# A nanobody against ketohydroxyglutarate aldolase

Target, a ketohydroxyglutarate aldolase from Bacteroidota (possibly a single domain): MKSIVITISETYLGSLRTVADELSQEGLMITNLFEFGVITGCAEDDVLEKLREHKEVLSLTEESQATIPPPDSPVQ

Starting nanobody: EVQLLESGGGLVQPGGSLRLSCAASGFTIYDYVMSWVRQAPGKGPEWVSGIIIRFDLTYYARSVEGRFTISRDNSKNTLYLQMNSLRAEDTAVYYCAKEANLLNPDSEDSRGHRGQGTLVTVSS

This is the structural model for those sequences.
């Protein structure tokens, strides 16, 4: 089970809920559905490849611990 | 009251750079998904870039990937967009947005907000 972020092509933003339902049927467990086509959730590795094949999916990124730049002003 | 105030827009030649800022008040950007959306004259809104600040996860539309960088300064509650290698097609009003979470649209935390925008014009 991998945590992922999916972006949806702007062409399909008018049917975003329908797209989300289709991805969920493929095995995506949706955690958040953001209004500009960012979908967060989790899925098994074999499901990731199926999700990438959808024409509505602009990108699919596995969430990782990214290198974070040092803060300019750490604490108030 | 939630407010988003964009700044940094202007006139720039193709190939140039601009840095947009978005000062947020009334909420802490750290806890939300923030994005930049642009709207060219006579066109619908186009999502440009987003960030899940808590996880430092950034995402870009294909049209700007490699040229634009979204970032933030949590201590100033401010979001940024560094725009490099600007092209005429980047001309638009740029909006900073707190993204709505459509799974629970009735809660205050799930509501979206955007500012009034800042104009970027890329022209010779």
């Amino acid at each position: 089970m991998k945590s992922i972020v999916i972006t949806i092509s702007e062409t399909y933003l008018g049917s975003l809920r329908t797209v989300a339902d289709e991805l969920s049927q493929e095995g995506l467990m949706i955690t958040n559905l953001f209004e500009f086509g960012v979908i967060t959730g989790c899925a098994e590795d074999d499901v990731l490849e199926k999700l990438r094949e959808h024409k509505e999916v602009l990108s699919l990124t596995e969430e990782s611990q990214a290198t974070i730049p040092p803060p300019d002003s750490p604490v108030q | 009251e939630v407010q988003l105030l964009e700044s940094g827009g202007g006139l720039v030649q193709p190939g140039g750079s601009l840095r947009l800022s978005c000062a947020a008040s009334g909420f802490t950007i750290y806890d939300y998904v923030m994005s930049w959306v642009r709207q060219a004259p006579g066109k619908g809104p186009e999502w440009v870039s987003g960030i899940i600040i808590r996880f430092d996860l950034t995402y870009y539309a294909r049209s700007v990937e490699g040229r634009f960088t979204i970032s933030r300064d949590n201590s100033k509650n401010t979001l940024y967009l560094q725009m490099n290698s600007l092209r005429a097609e980047d001309t638009a009003v740029y909006y900073c947005a707190k993204e709505a979470n459509l799974l629970n649209p009735d809660s205050e935390d799930s509501r979206g907000h955007r500012g009034q925008g800042t104009l970027v014009t890329v022209s010779s």

The site lies largely on the target's strands. The nanobody's CDR2 loop rests on target V5 and T7, while CDR3 runs along target N32 to F36 and hydrogen-bonds to the backbone. Target F34 and F36 also meet CDR1 and the framework, respectively. Numbering is sequential along each chain, not by an antibody scheme. All structures and effects on binding are computed, not measured.

## The CDR2 and CDR3 flanks

The first design combines D56F and L103I. In CDR2, D56 has no lasting contact with the target; in CDR3, L103 lies against target N32 and L33. The pair outperforms the starting nanobody in silico and becomes the current lead. I103 keeps the same partners, F56 reaches target A66 and P70, and the nanobody shifts, bringing its F55 onto target S3, I4 and E62. Broader CDR2 packing may explain the gain, though neither substitution is tested alone.

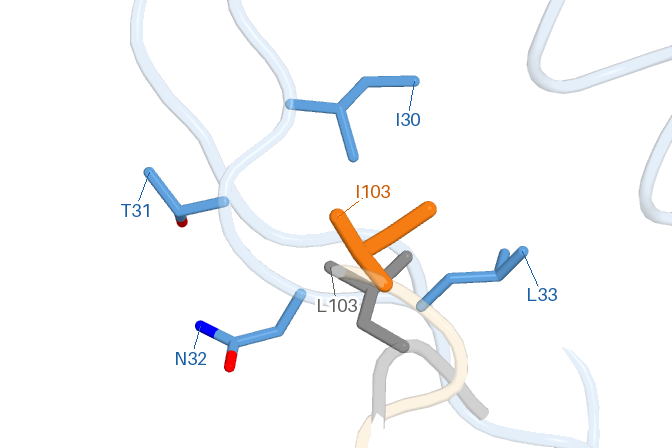
L103I beside target I30 to L33, with the old side chain gray, the new one orange and target residues blue. In every panel, a dashed line is a polar contact in that particular model; the description keeps to bonds found in a majority of the models.

Next come L57N, N101S and I103L. L57 touches target V5, N101 hydrogen-bonds to target N32 and the T31 and L33 backbone, and I103 covers target N32 and L33. This design underperforms the lead in silico. The pose moves, N57 trades V5 for a hydrogen bond to target T61, and S101 loses the T31 bond. L103 adds target I30, apparently too little compensation.

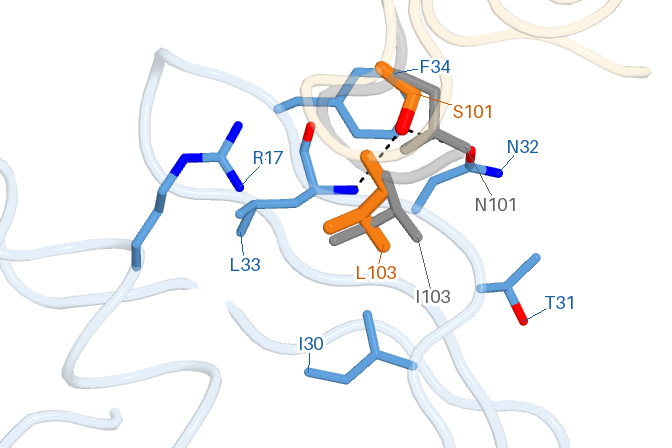
I103L and N101S near target R17 and I30 to F34.

I52L and F56N alter two CDR2 contacts, I52 with target V5 and F56 with target A66 and P70. In silico, the combination underperforms. L52 keeps V5 and adds target V38 in a shifted pose, but N56 finds no stable partner, so the missing ring is a plausible cause.

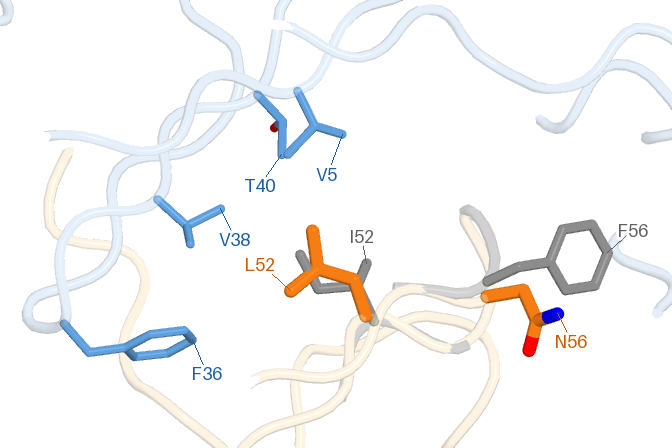
F56N and I52L near target V5, F36 and V38, with the old binder laid onto the new pose.

## Around target E63, V5 and T7

R54K, F55H and L102D arrive together. R54 forms a salt bridge with target E63, and F55 nestles among target S3, I4, V5, E62 and E63. In CDR3, L102 touches target L33 and E35 and pairs with the L33 backbone. The design underperforms by a wide margin in silico and cannot be placed reliably. Making two hydrophobic contacts polar may be responsible, as may an acid near target E35.

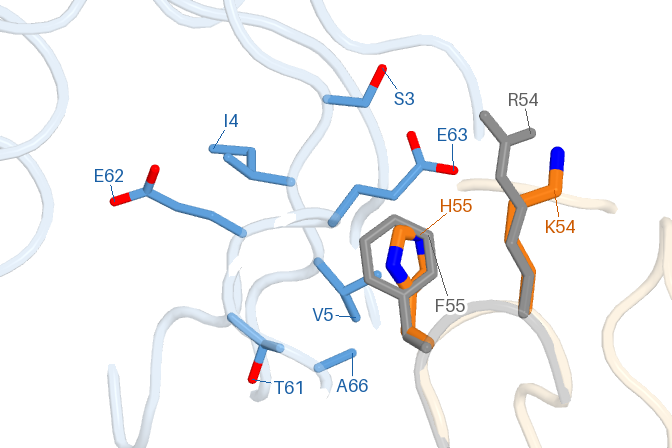
F55H and R54K, laid onto the earlier pose, near target S3 to V5 and T61 to E63.

F55Y alone adds a hydroxyl to the ring lying between target S3 to V5 and E62 to E63. The result falls far below the lead in silico, with no dependable pose. The site may lack either room or a hydrogen-bond partner for that hydroxyl.

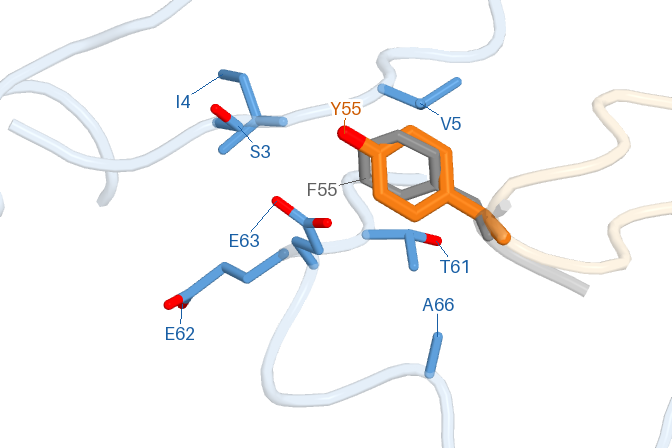
F55Y, laid onto the earlier pose, among target S3 to V5 and T61 to E63.

Another design joins R54N, Y59R and N101S. R54 pairs with target E63, and N101 bonds to target T31, N32 and L33. Y59, in CDR2, hydrogen-bonds to target T7 and leans on T7, F36 and V38. The trio underperforms heavily in silico, and its placement is uncertain. Removing both a salt bridge and an aromatic contact is probably costly, but the effects cannot be separated.

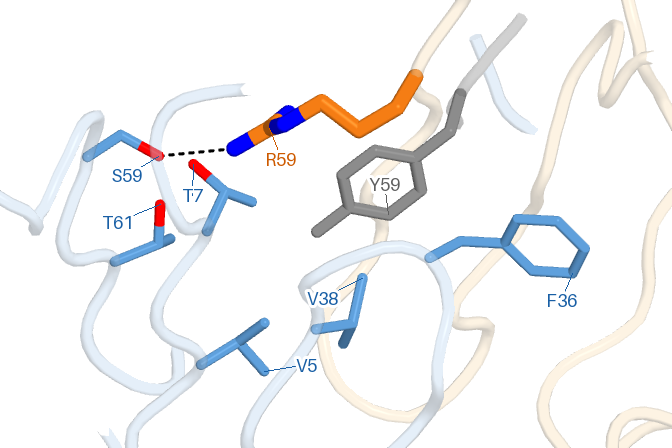
Y59R near target V5, T7, F36 and V38.

Y59N removes the same tyrosine from target T7, F36 and V38, while E99I replaces a CDR3 glutamate lying on target F34 and F36. Together they underperform in silico, and no trustworthy pose emerges. Asparagine probably cannot cover the tyrosine's surface, although the part played by isoleucine is unknown.

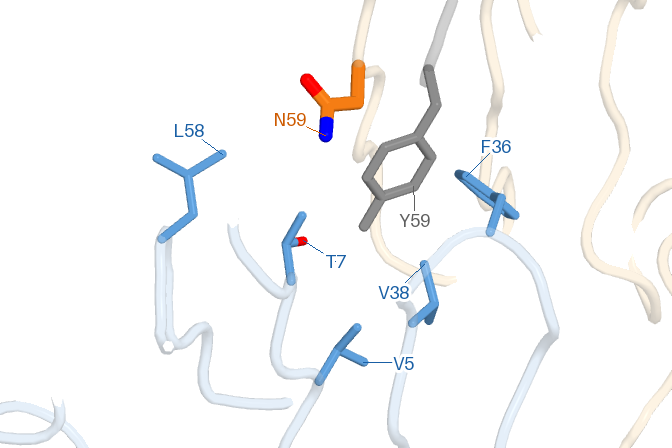
Y59N near target V5, T7, F36 and V38.

## The aromatic pair, target F34 and F36

V33A trims a CDR1 side chain that touches target F34 and F36. It outperforms the current lead in silico and is carried forward. A33 still meets both rings as the nanobody resettles, and I52 leaves target V5 and gains F34. F55 loses target E62, and F56 loses target A66. The smaller residue may allow a better fit against the rings that outweighs these losses.

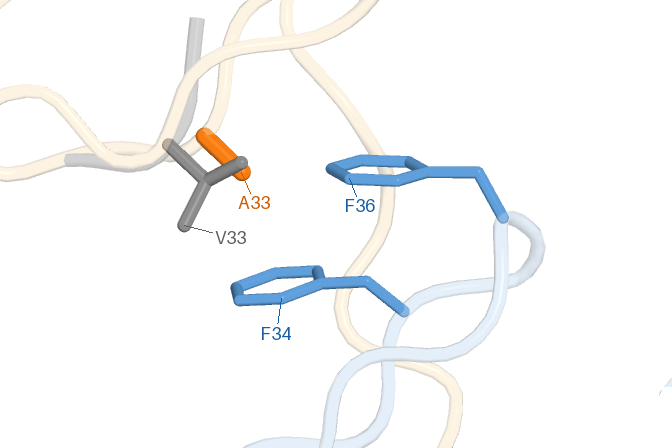
V33A against target F34 and F36.

A100E puts an acid at a CDR3 position that only grazes target L33 and F34. The design performs on a par with the lead in silico and is not kept. Glutamate makes the same glancing contact, suggesting that this side chain contributes little.

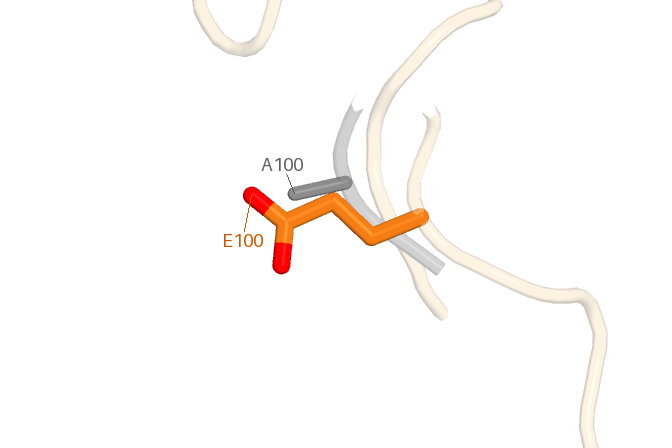
A100E, with no target residue near enough to draw.

E99V, A100Q and N101S change consecutive CDR3 residues. E99 lies on target F34 and F36, close to the like charge of target E35; A100 is peripheral; N101 bonds to target T31, N32 and L33. In silico this design outperforms the lead, and all three substitutions are retained. V99 keeps both rings without the charge. S101 gives up the T31 bond but keeps the others and touches F34, while F55 regains target E62 and I103 adds T31. Relief of charge repulsion is a reasonable, unproven explanation.

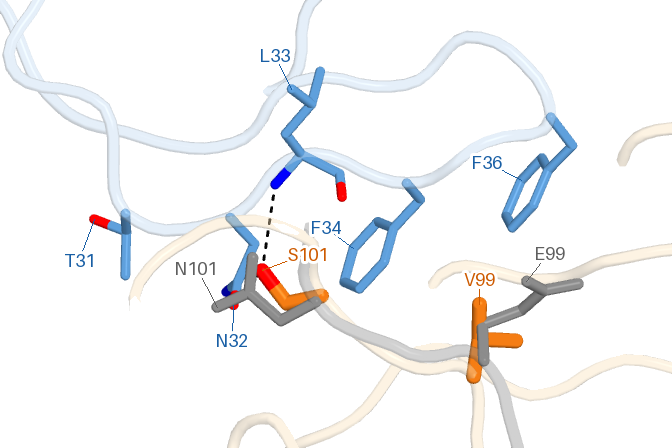
N101S and E99V along target T31 to F34 and F36.

## Target E63 and the CDR3 contact surface

R54S shortens the CDR2 residue that pairs with target E63. On its own, it underperforms sharply in silico. S54 makes no persistent contact, and I103 loses target T31. This isolates the arginine's importance, most likely through its salt bridge, and fits the earlier designs containing R54K or R54N.

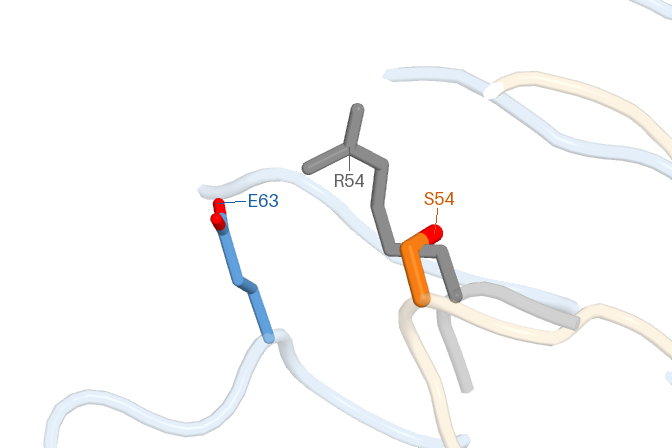
R54S beside target E63.

V99E, Q100K and I103L revisit CDR3, where V99 meets target F34 and F36, Q100 skims target L33 and F34, and I103 spans target I30 to L33. The lead outperforms this design in silico. E99 keeps both rings and K100 stays marginal, but L103 lacks T31 and S101 loses F34. Those losses, or the restored acid, may outweigh a new hydrogen bond from the L102 backbone to target R17.

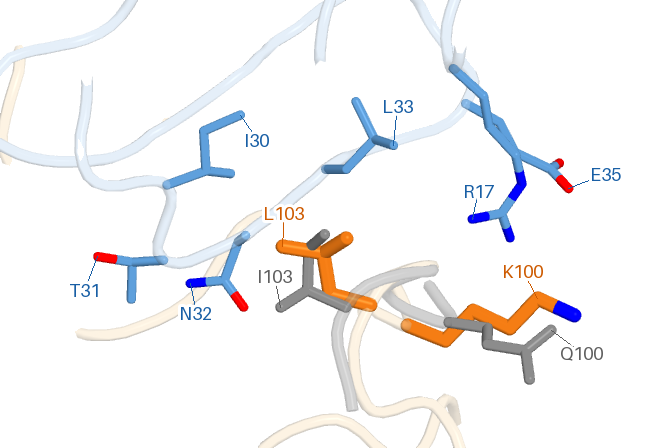
I103L and Q100K near target R17, I30 to L33 and E35.

V99M lengthens the side chain resting on target F34 and F36. It underperforms in silico. Methionine touches both rings, and F56 gains target P69, so the contacts do not explain the drop. A compact, less flexible residue may simply fit better.

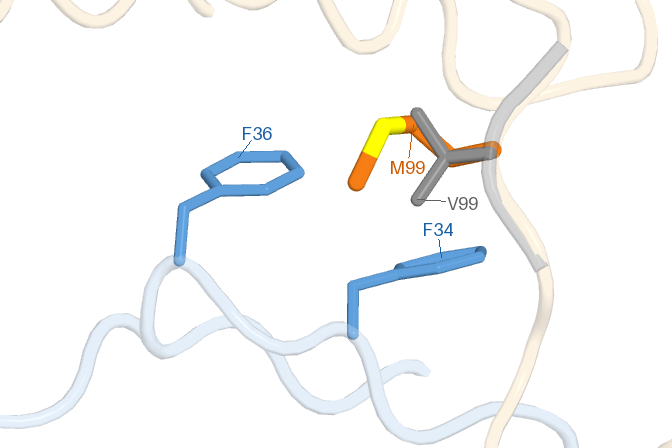
V99M against target F34 and F36.

S107D changes a CDR3 residue with no regular target partner. In silico performance is essentially unchanged, and the lead stands. Aspartate also stays clear of the target, which probably explains the indifference.

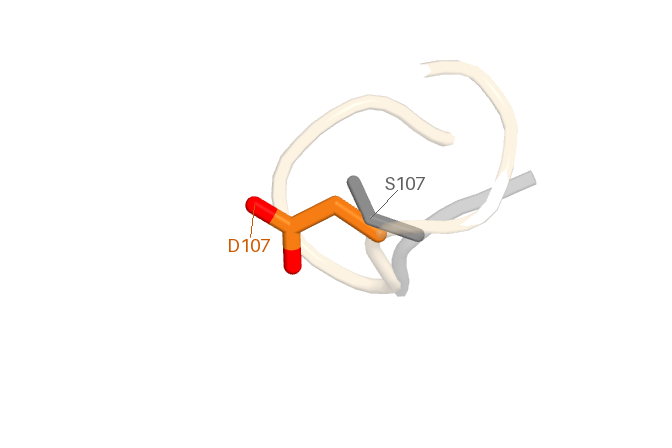
S107D, with no target residue close enough to show.

## CDR2 over target V5 and T61

I52L, L57N and V99E affect three packing contacts: I52 with target F34 and V38, L57 with target V5 and T61, and V99 with the aromatic pair. The design underperforms greatly in silico. In an altered pose, L52 exchanges F34 for target V5 and F36, N57 only hydrogen-bonds to T61, and F55 loses target E62, while E99 keeps both rings. Each substitution has appeared in another underperforming design, so their costs may add up.

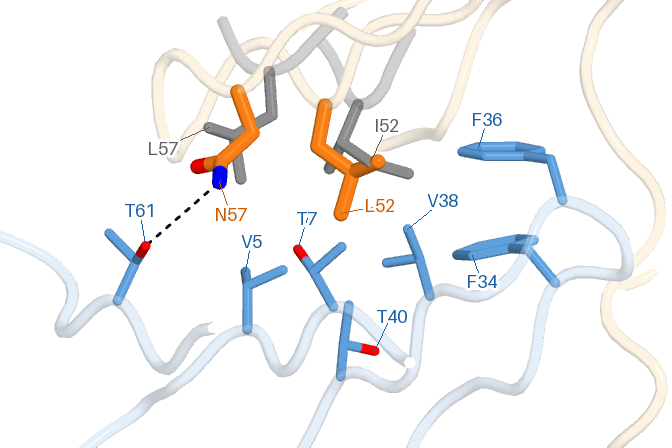
I52L and L57N near target V5, F34, F36, V38 and T61.

L57D alone replaces the leucine on target V5 and T61 with an acid. The outcome in silico is far poorer than the lead's, with no credible pose. As with both asparagine designs, lost hydrophobic cover for V5 is a likely cause, perhaps compounded here by burying a charge.

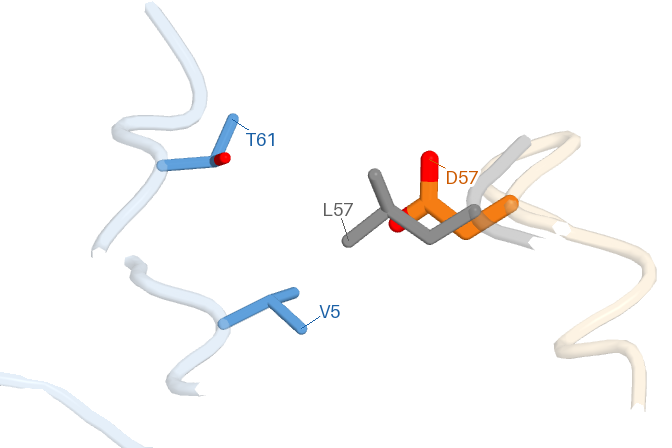
L57D beside target V5 and T61.

## The whole interface

The best design carries V33A, D56F, E99V, A100Q, N101S and L103I. It far outperforms the starting nanobody in silico, and its interface is predicted with moderate confidence.

Final nanobody: EVQLLESGGGLVQPGGSLRLSCAASGFTIYDYAMSWVRQAPGKGPEWVSGIIIRFFLTYYARSVEGRFTISRDNSKNTLYLQMNSLRAEDTAVYYCAKVQSLINPDSEDSRGHRGQGTLVTVSS

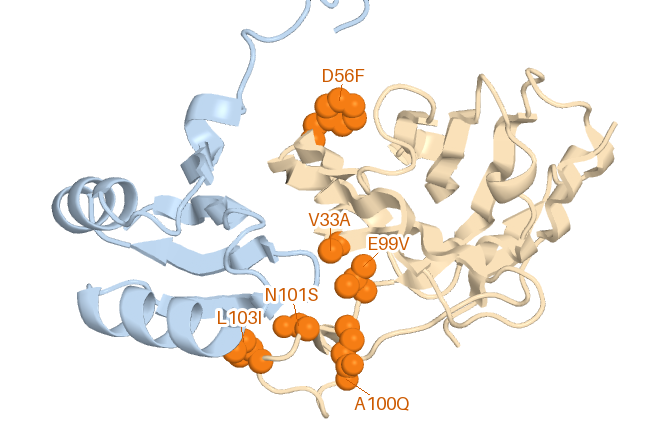
The final complex, with the target pale blue, the nanobody pale orange and side chains that differ from the start as orange spheres.

In CDR2, the predictions favor arginine at 54 for target E63, phenylalanine at 55 between target S3 to V5 and T61 to E63, and leucine at 57 over target V5. Single substitutions support each choice. I52, F56 and Y59 have support only from combined changes, and F56 has no steady contact in the final complex.

Against target F34 and F36, the predictions favor compact nonpolar residues, alanine at 33 and valine at 99. Nanobody S101, L102 and I103 follow target I30 to E35 with hydrogen bonds and packing, while framework W47 meets target F36 and framework R62 pairs with target E10. Nanobody positions 100 and 107 appear tolerant. The changes to avoid are removing the arginine at 54, adding a hydroxyl at 55, making 57 polar or acidic, and placing methionine or, probably, glutamate at 99.